# Fitting a nanobody to a Copia-like domain

The surface this nanobody covers is mostly helical. One stretch presents lysine, glutamate, leucine and histidine side chains, and beside it a second helix runs into a loop. It belongs to the Retrotransposon Copia-like N-terminal domain-containing protein of Paxillus involutus ATCC 200175.

Target sequence: MSPSDTLRPEEILTGPNNYEIWKVRISAKLRVEKVFGVVSGTDIKPAPSTLITSSDIREWQERDEKAHGIIQIRISDSLLMKTRNEPSSKELLHGVTLVCST

Starting nanobody: EVQLQASGGGLVQAGGSLRLSCAASRSISTLYEIGWYRQAPGKQRELVASINFLDVLNYPDSVKGRFAISRDNAENTVYLQMNSLKPEDTAVYYCNTKLTSRRSFWGQGTQVTVSS

Folding the sequences together gives this model.
Amino acid sequence: MSPSDTLRPEEILTGPNNYEIWKVRISAKLRVEKVFGVVSGTDIKPAPSTLITSSDIREWQERDEKAHGIIQIRISDSLLMKTRNEPSSKELLHGVTLVCST
Amino acid sequence: EVQLQASGGGLVQAGGSLRLSCAASRSISTLYEIGWYRQAPGKQRELVASINFLDVLNYPDSVKGRFAISRDNAENTVYLQMNSLKPEDTAVYYCNTKLTSRRSFWGQGTQVTVSS
Repeated sequence: MSPSDTLRPEEILTGPNNYEIWKVRISAKLRVEKVFGVVSGTDIKPAPSTLITSSDIREWQERDEKAHGIIQIRISDSLLMKTRNEPSSKELLHGVTLVCST
Repeated sequence: EVQLQASGGGLVQAGGSLRLSCAASRSISTLYEIGWYRQAPGKQRELVASINFLDVLNYPDSVKGRFAISRDNAENTVYLQMNSLKPEDTAVYYCNTKLTSRRSFWGQGTQVTVSS
């Protein structure tokens, strides 16, 4: 059967009970989409300089926005509301981690 | 607020090893980042090793392959294993934690002295 366009219930983070397997799944998805580095911190946002163009910064922002969206559609409405103001995908994932740890 | 205490420093001959410990006053499993920094007299404080909440490690080239950071969440302790020590590694070593990306805390340092 072809992969569903709709996420399965077990793919949505609801709390501490499914956090560990969710973390593995989200990391895999972010790697497949080539945006894990923005979340992990290995792909650092370029600082403005004579060698760094606005295009380089925008491309980083696009990767961060993609990672952010991938995470947001895989968390419950309650978690989404608690983390809606996080300014980056790395901070979003950390905010989710804090809520789901005991 | 996180209280941090670095320990394990001392005098060691070049080529030797030391293991530093950083005990935290609260759980370290969800800290945004925790790391080791050092400052030699007259120099800026510099990163030596860090580990983040996703277990991603970071080392500057000057110590890569010689130093290893690890953590023990059950003991709320972060370690720095320093091998193949050189005189230029002589410094006060500090641990630092970021509880969030915007809230950072420093511990008191521990002296490491590497004699030739």

Every structure and every effect on binding here is computed, not measured. Residues are numbered sequentially along each chain, without an antibody numbering scheme.

At the start, the binder's T30 and Y32 in CDR1 and F53 in CDR2 gather around target H94. The binder's N52, L54 and V56 in CDR2 meet target S40, and its S101 in CDR3 meets target E91. Each candidate is made from the working design, the best so far, and compared with it.

## 1. Y32K

Problem: Is the Y32K candidate predicted to bind more tightly than the working design?

Solution: No; predicted binding is far weaker. Binder Y32 rests against target K90 and H94, and its backbone hydrogen-bonds to H94. With lysine, no reliable complex emerges. Losing the ring and putting a positive charge beside K90 may both hurt, and tyrosine stays.

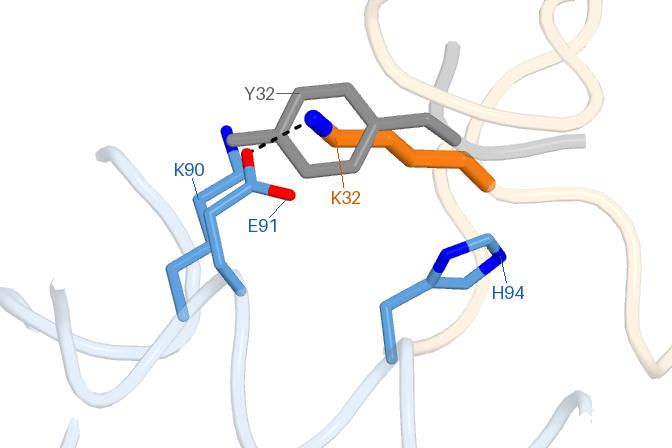
Y32K beside target K90, E91 and H94, with the old side chain gray, the new one orange and target residues blue. Here and below, any dashes link polar atoms that lie close in one sampled model; only those that persist from model to model count as bonds in the text.

## 2. Y32R

Problem: Would Y32R likely compromise the binder's hold?

Solution: Yes, severely, according to the prediction. The binder again has no dependable placement. Arginine's flat tip can stack, but it is charged and flexible, and apparently cannot stand in for tyrosine against target K90 and H94.

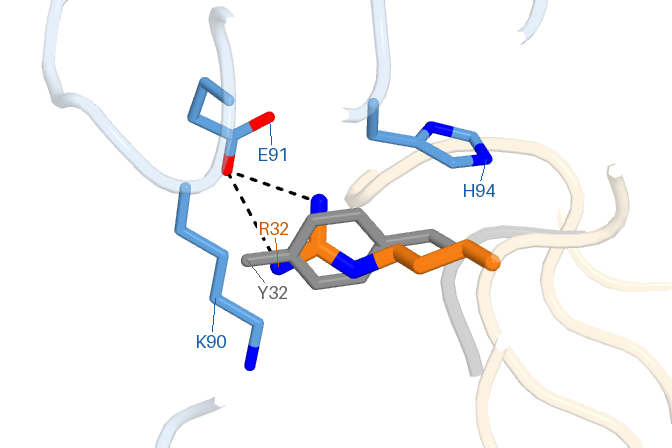
Y32R with target K90, E91 and H94.

## 3. R102K

Problem: Is binding lost with R102K?

Solution: No, it is predicted to be preserved. R102 in CDR3 only grazes target P87 and E91, and lysine makes no lasting contact. There seems to be little to lose here, and the working design keeps arginine.

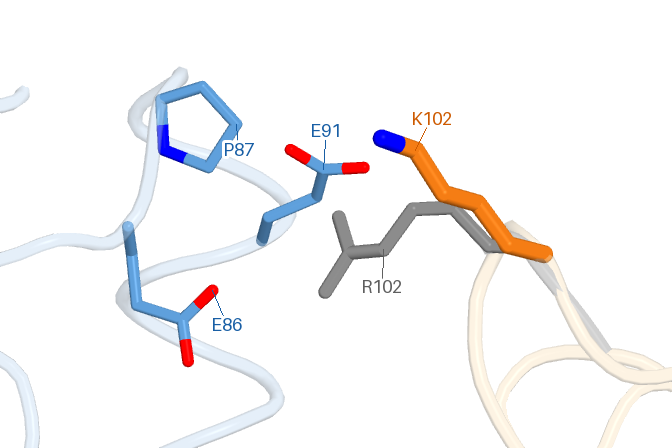
R102K with target E86, P87 and E91.

## 4. S101R

Problem: If we introduce S101R into the binder, should we expect an improvement?

Solution: No, expect a steep decline. The serine sits against target E91 and hydrogen-bonds to it. Arginine might seem a natural partner for glutamate, yet it yields no trustworthy complex, perhaps because it is too large for the space. Serine stays.

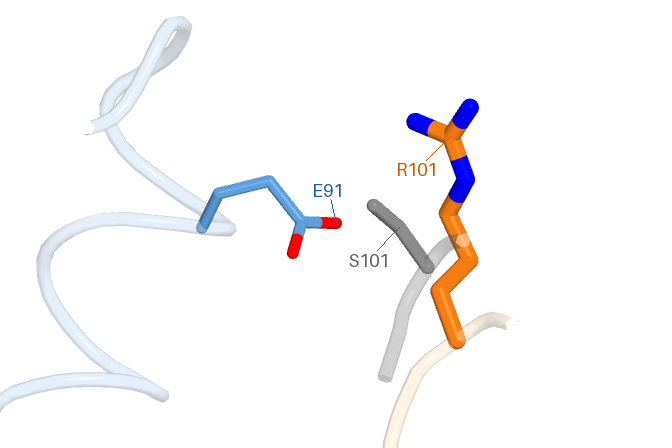
Binder S101R with target E91.

## 5. V56T

Problem: Is V56T bad news for binding?

Solution: No, good news: predicted binding rises. V56 in CDR2 simply leans on target S40. Threonine has nearly the same branched shape but swaps a methyl for a hydroxyl, and it hydrogen-bonds to the backbone of S40. That bond plausibly explains the gain, and V56T joins the working design.

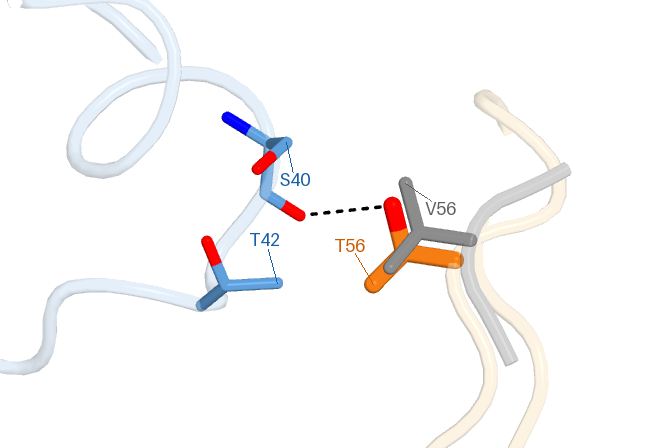
V56T with target S40 and T42.

## 6. L57K

Problem: Would the L57K candidate be expected to bind less well than the working design?

Solution: No; comparable binding is predicted. Neither side chain at this CDR2 position keeps contact with the target. Elsewhere, binder Y32 settles against target E91 and binder R102 forms a salt bridge with target E86, without evident benefit. Leucine stays.

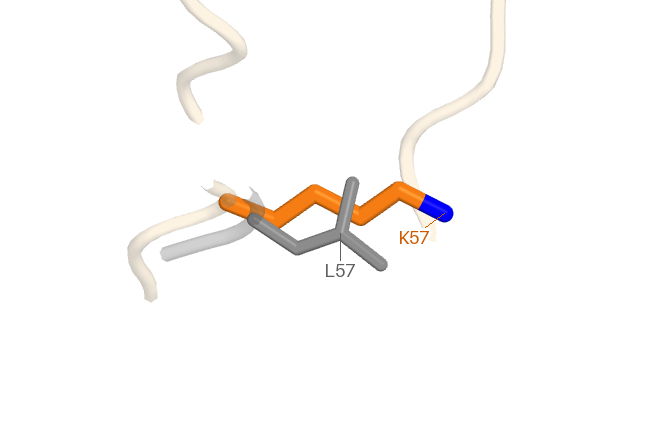
L57K, with no target residue close enough to draw.

## 7. L99N

Problem: Does L99N give a tighter modelled grip on the target?

Solution: No; the modelled grip is far weaker. L99 in CDR3 merely brushes target H94, yet asparagine leaves the binder without a reliable placement. So light a contact does not explain the loss, though a polar side chain might unsettle the loop. The replacement is dropped.

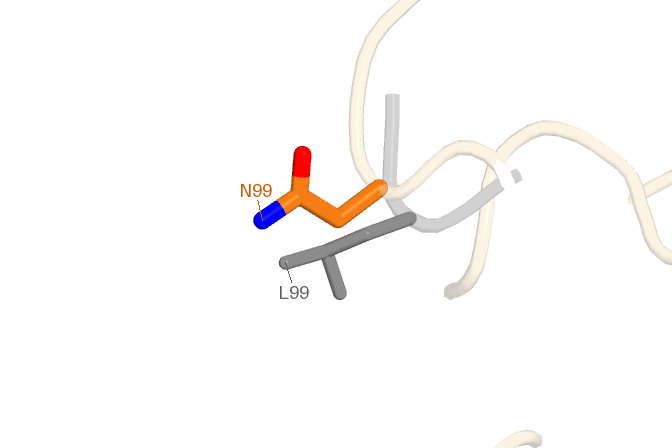
L99N, with no target residue near enough to show.

## 8. N58L and L99P

Problem: Would N58L together with L99P likely loosen the binder's hold?

Solution: Unlikely; the hold is predicted to tighten, and both replacements are carried forward. N58 in CDR2 has no stable contact, whereas leucine just reaches G41 and I44 in the target loop. Binder P99 brushes target H94 as leucine does.

Contacts from binder Y32 to target E91 and binder R102 to target E86 also appear, but they bring no gain with L57K. Leucine may add a little nonpolar contact, or proline may stiffen CDR3, but neither can be credited alone.

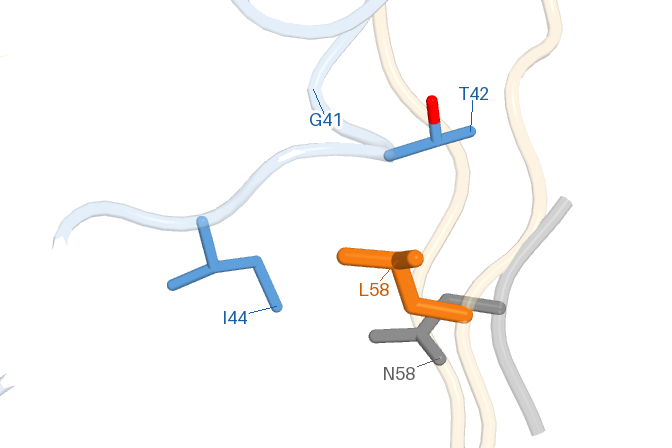
N58L with target G41, T42 and I44.

## 9. Y32T

Problem: Is binding lost with Y32T?

Solution: Yes, computed binding falls sharply. Binder Y32 now lies across target K90, E91 and H94, while threonine gives no convincing complex. Since threonine is neutral, added charge cannot explain every failure here. The common factor appears to be loss of the tyrosine side chain, which the working design retains.

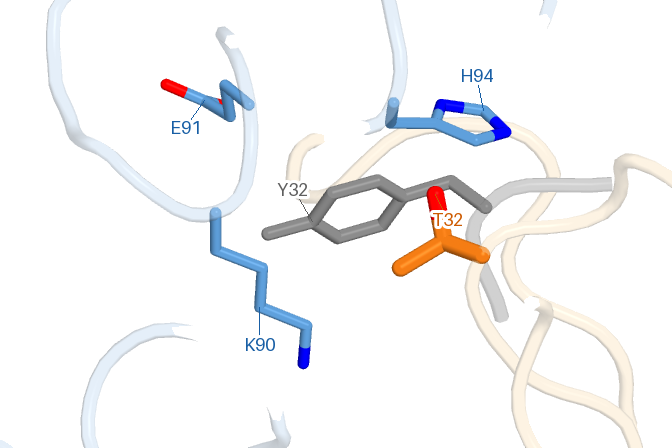
Y32T with target K90, E91 and H94.

## 10. S101H

Problem: Should we expect the binder to improve if it carries S101H?

Solution: No, expect a large decline. Histidine presses against target P87 and E91 but lacks serine's hydrogen bond to E91. Binder Y32 picks up a hydrogen bond to that glutamate, while binder R102 loses its salt bridge to target E86. Together with S101R, this suggests that the position needs a small hydrogen-bonding side chain.

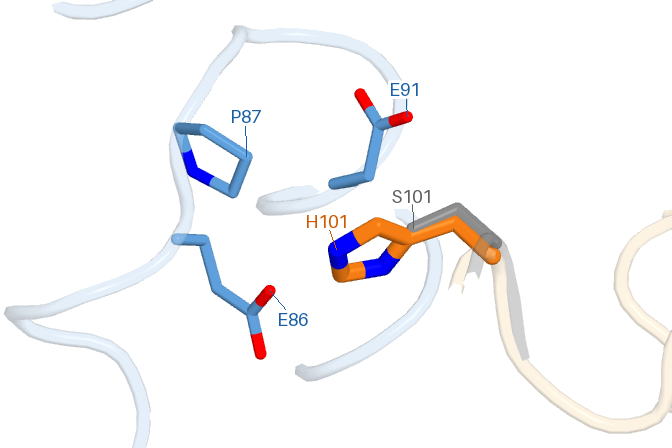
Binder S101H with target E86, P87 and E91.

## 11. N52E

Problem: Does N52E spell trouble for binding?

Solution: Yes, predicted binding suffers. N52 in CDR2 hydrogen-bonds to the backbone of target S40, whereas glutamate only rests against that residue. Binder T56 loses its own bond there, and a new contact between binder L54 and target F36 does not compensate. Asparagine can donate a hydrogen bond and charged glutamate cannot, which may be the difference.

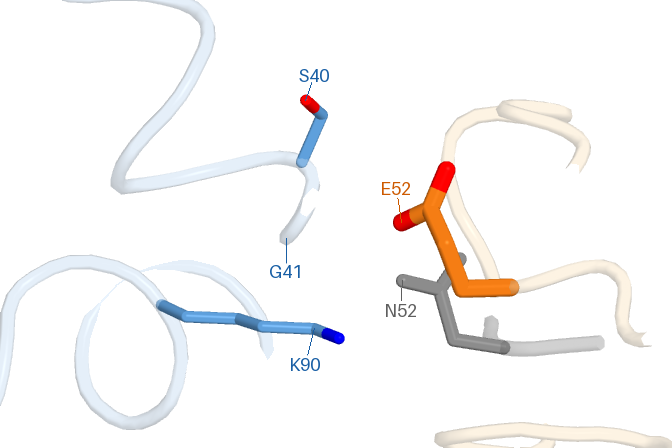
N52E with target S40, G41 and K90.

## 12. F53Q and P99K

Problem: Would F53Q combined with P99K be expected to give weaker binding?

Solution: Yes, far weaker binding is predicted, with no dependable bound arrangement. Binder F53 nestles among target K90, L93, H94 and T97, while binder P99 skims H94. Glutamine removes a hydrophobic ring, and lysine adds charge and flexibility to CDR3. Either could be responsible, and neither is kept.

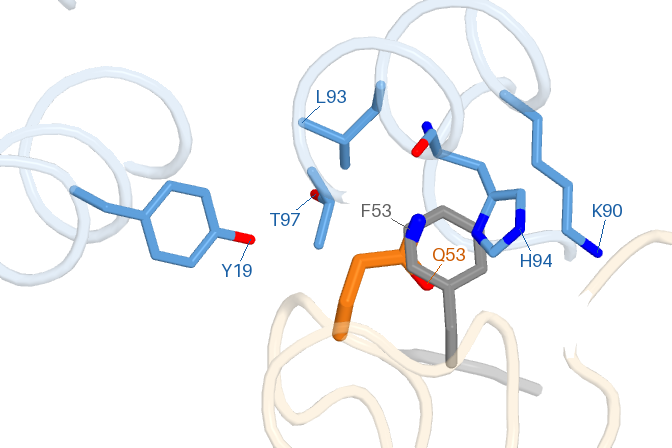
F53Q with target Y19, K90, L93, H94 and T97.

## 13. Y32F and T56L

Problem: Is a candidate with Y32F and T56L expected to bind more tightly?

Solution: No; it is predicted to bind much more weakly, and its placement is uncertain. Phenylalanine keeps the ring that covers target K90, E91 and H94 but drops the hydroxyl. Leucine adds bulk and cannot make threonine's side-chain hydrogen bond to target S40. The pair is discarded without telling us whether the tyrosine hydroxyl itself matters.

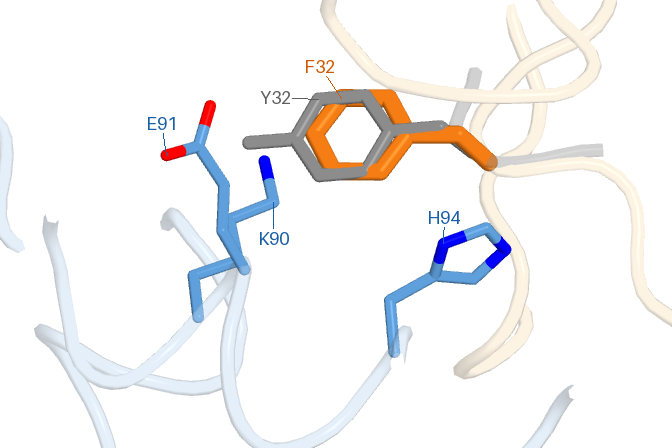
Y32F with target K90, E91 and H94.

## 14. L31I and R102L

Problem: Are L31I and R102L together likely to compromise the hold?

Solution: Unlikely; the modelled hold stays about the same. Position 31 in CDR1 grazes target H94 with either side chain. Leucine at binder position 102 gives up the salt bridge to target E86 and finds no lasting substitute. The bridge therefore looks dispensable, unless L31I masks its loss. Neither replacement is adopted.

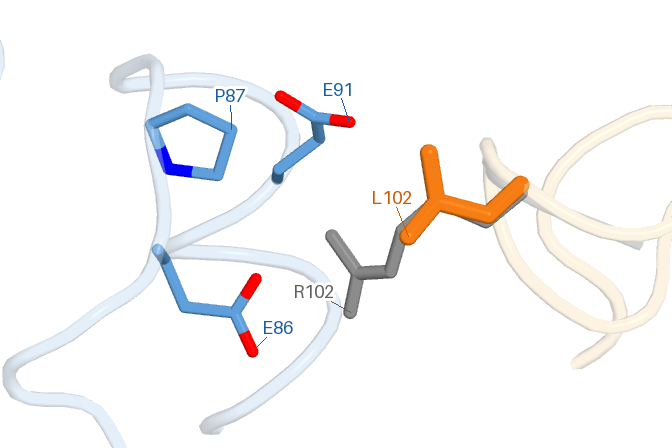
R102L with target E86, P87 and E91.

## 15. L54Y

Problem: Does L54Y cost any binding?

Solution: Yes, predicted binding declines. L54 in CDR2 fits against the hydrophobic target residues V39 and L93. Tyrosine keeps L93, reaches target K23, F36 and S40, and hydrogen-bonds to target S27, but leaves V39. Binder F53 and T56 also lose their packing against target T97 and S40, respectively. The larger ring may gain its contacts by displacing its neighbours, and leucine stays.

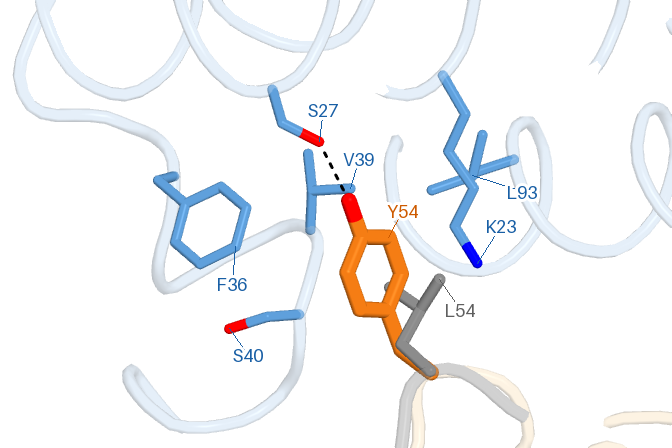
L54Y with target K23, S27, F36, V39, S40 and L93.

## 16. F53I

Problem: If we introduce F53I, should we expect a better binder?

Solution: No, expect a much poorer one. With isoleucine in place of the ring that lies against target K90, L93, H94 and T97, no reliable complex is found. Hydrophobicity alone seems insufficient, and phenylalanine's reach and flat face probably matter.

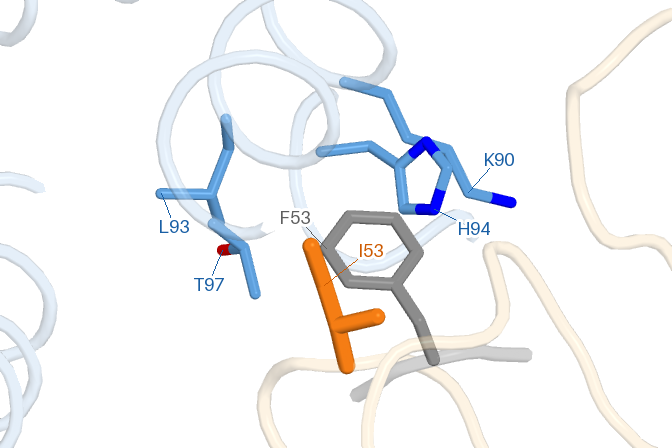
F53I with target K90, L93, H94 and T97.

## 17. T30N

Problem: Is T30N bad news for binding?

Solution: No, it is good news, as computed binding improves. This CDR1 position keeps its backbone hydrogen bond to target H94, and asparagine adds a hydrogen bond to the target's own S101. Its longer polar side chain probably spans a gap that threonine cannot. T30N enters the working design.

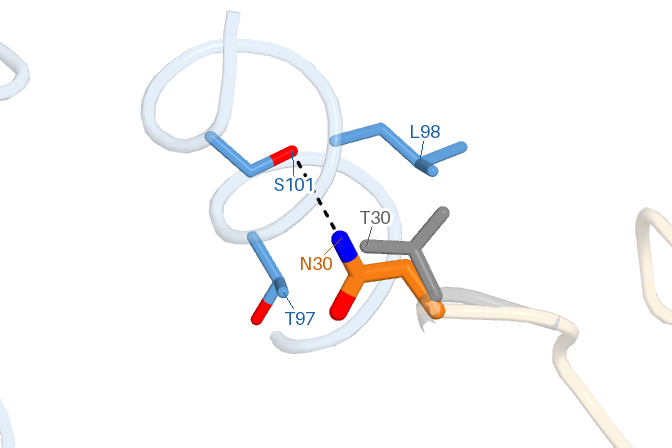
T30N with target T97, L98 and S101.

## 18. L57K

Problem: Would L57K be expected to weaken the present working design?

Solution: No; comparable binding is again predicted. Neither leucine nor lysine engages the target steadily, which likely explains the indifference in both settings. The replacement is left out.

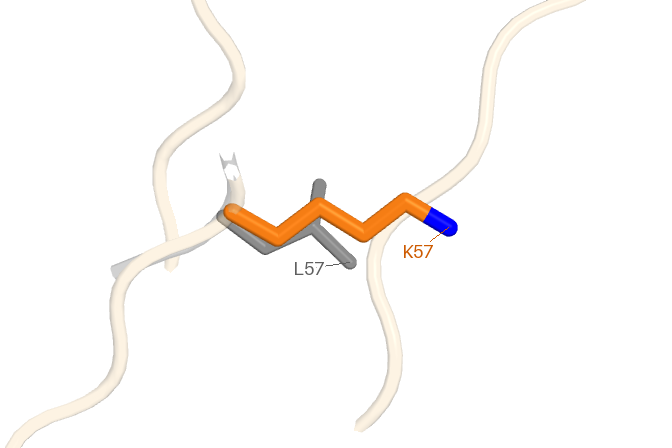
L57K, with no target residue within drawing range.

## What this target wants

The best design carries T30N, V56T, N58L and L99P. It is predicted to bind far better than the starting nanobody, with moderate confidence in the modelled interface.

Final nanobody: EVQLQASGGGLVQAGGSLRLSCAASRSISNLYEIGWYRQAPGKQRELVASINFLDTLLYPDSVKGRFAISRDNAENTVYLQMNSLKPEDTAVYYCNTKPTSRRSFWGQGTQVTVSS

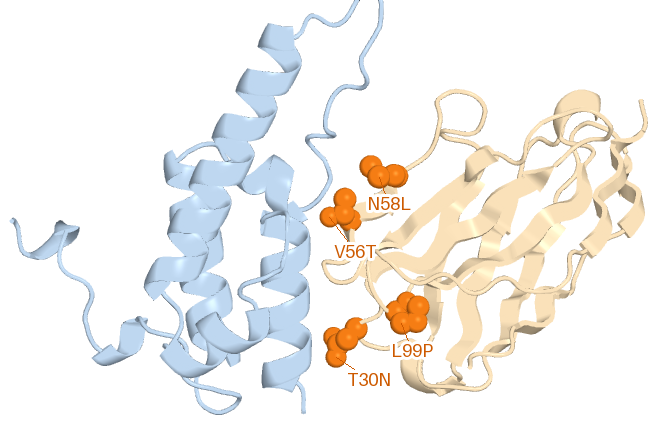
The whole final complex, with the target pale blue, the binder pale orange and side chains that differ from the start as orange spheres.

The predictions favor aromatic side chains against the target helix around K90 and H94, supplied by binder Y32 and F53. Beside them, leucine at binder position 54 suits target V39 and L93 better than a bulkier tyrosine does.

Around this core, they favor compact hydrogen-bonding residues: binder N52 and T56 for the backbone of target S40, binder S101 for target E91, and binder N30 for target S101. Binder L58 and P99 are favored as a pair, while positions 57 and 102 tolerate the replacements tried.

The binder changes to avoid, on these predictions, are positive or small side chains at 32, loss of the ring at 53, glutamate at 52, asparagine at 99, and extra bulk at 54 or 101, even where that bulk makes new contacts.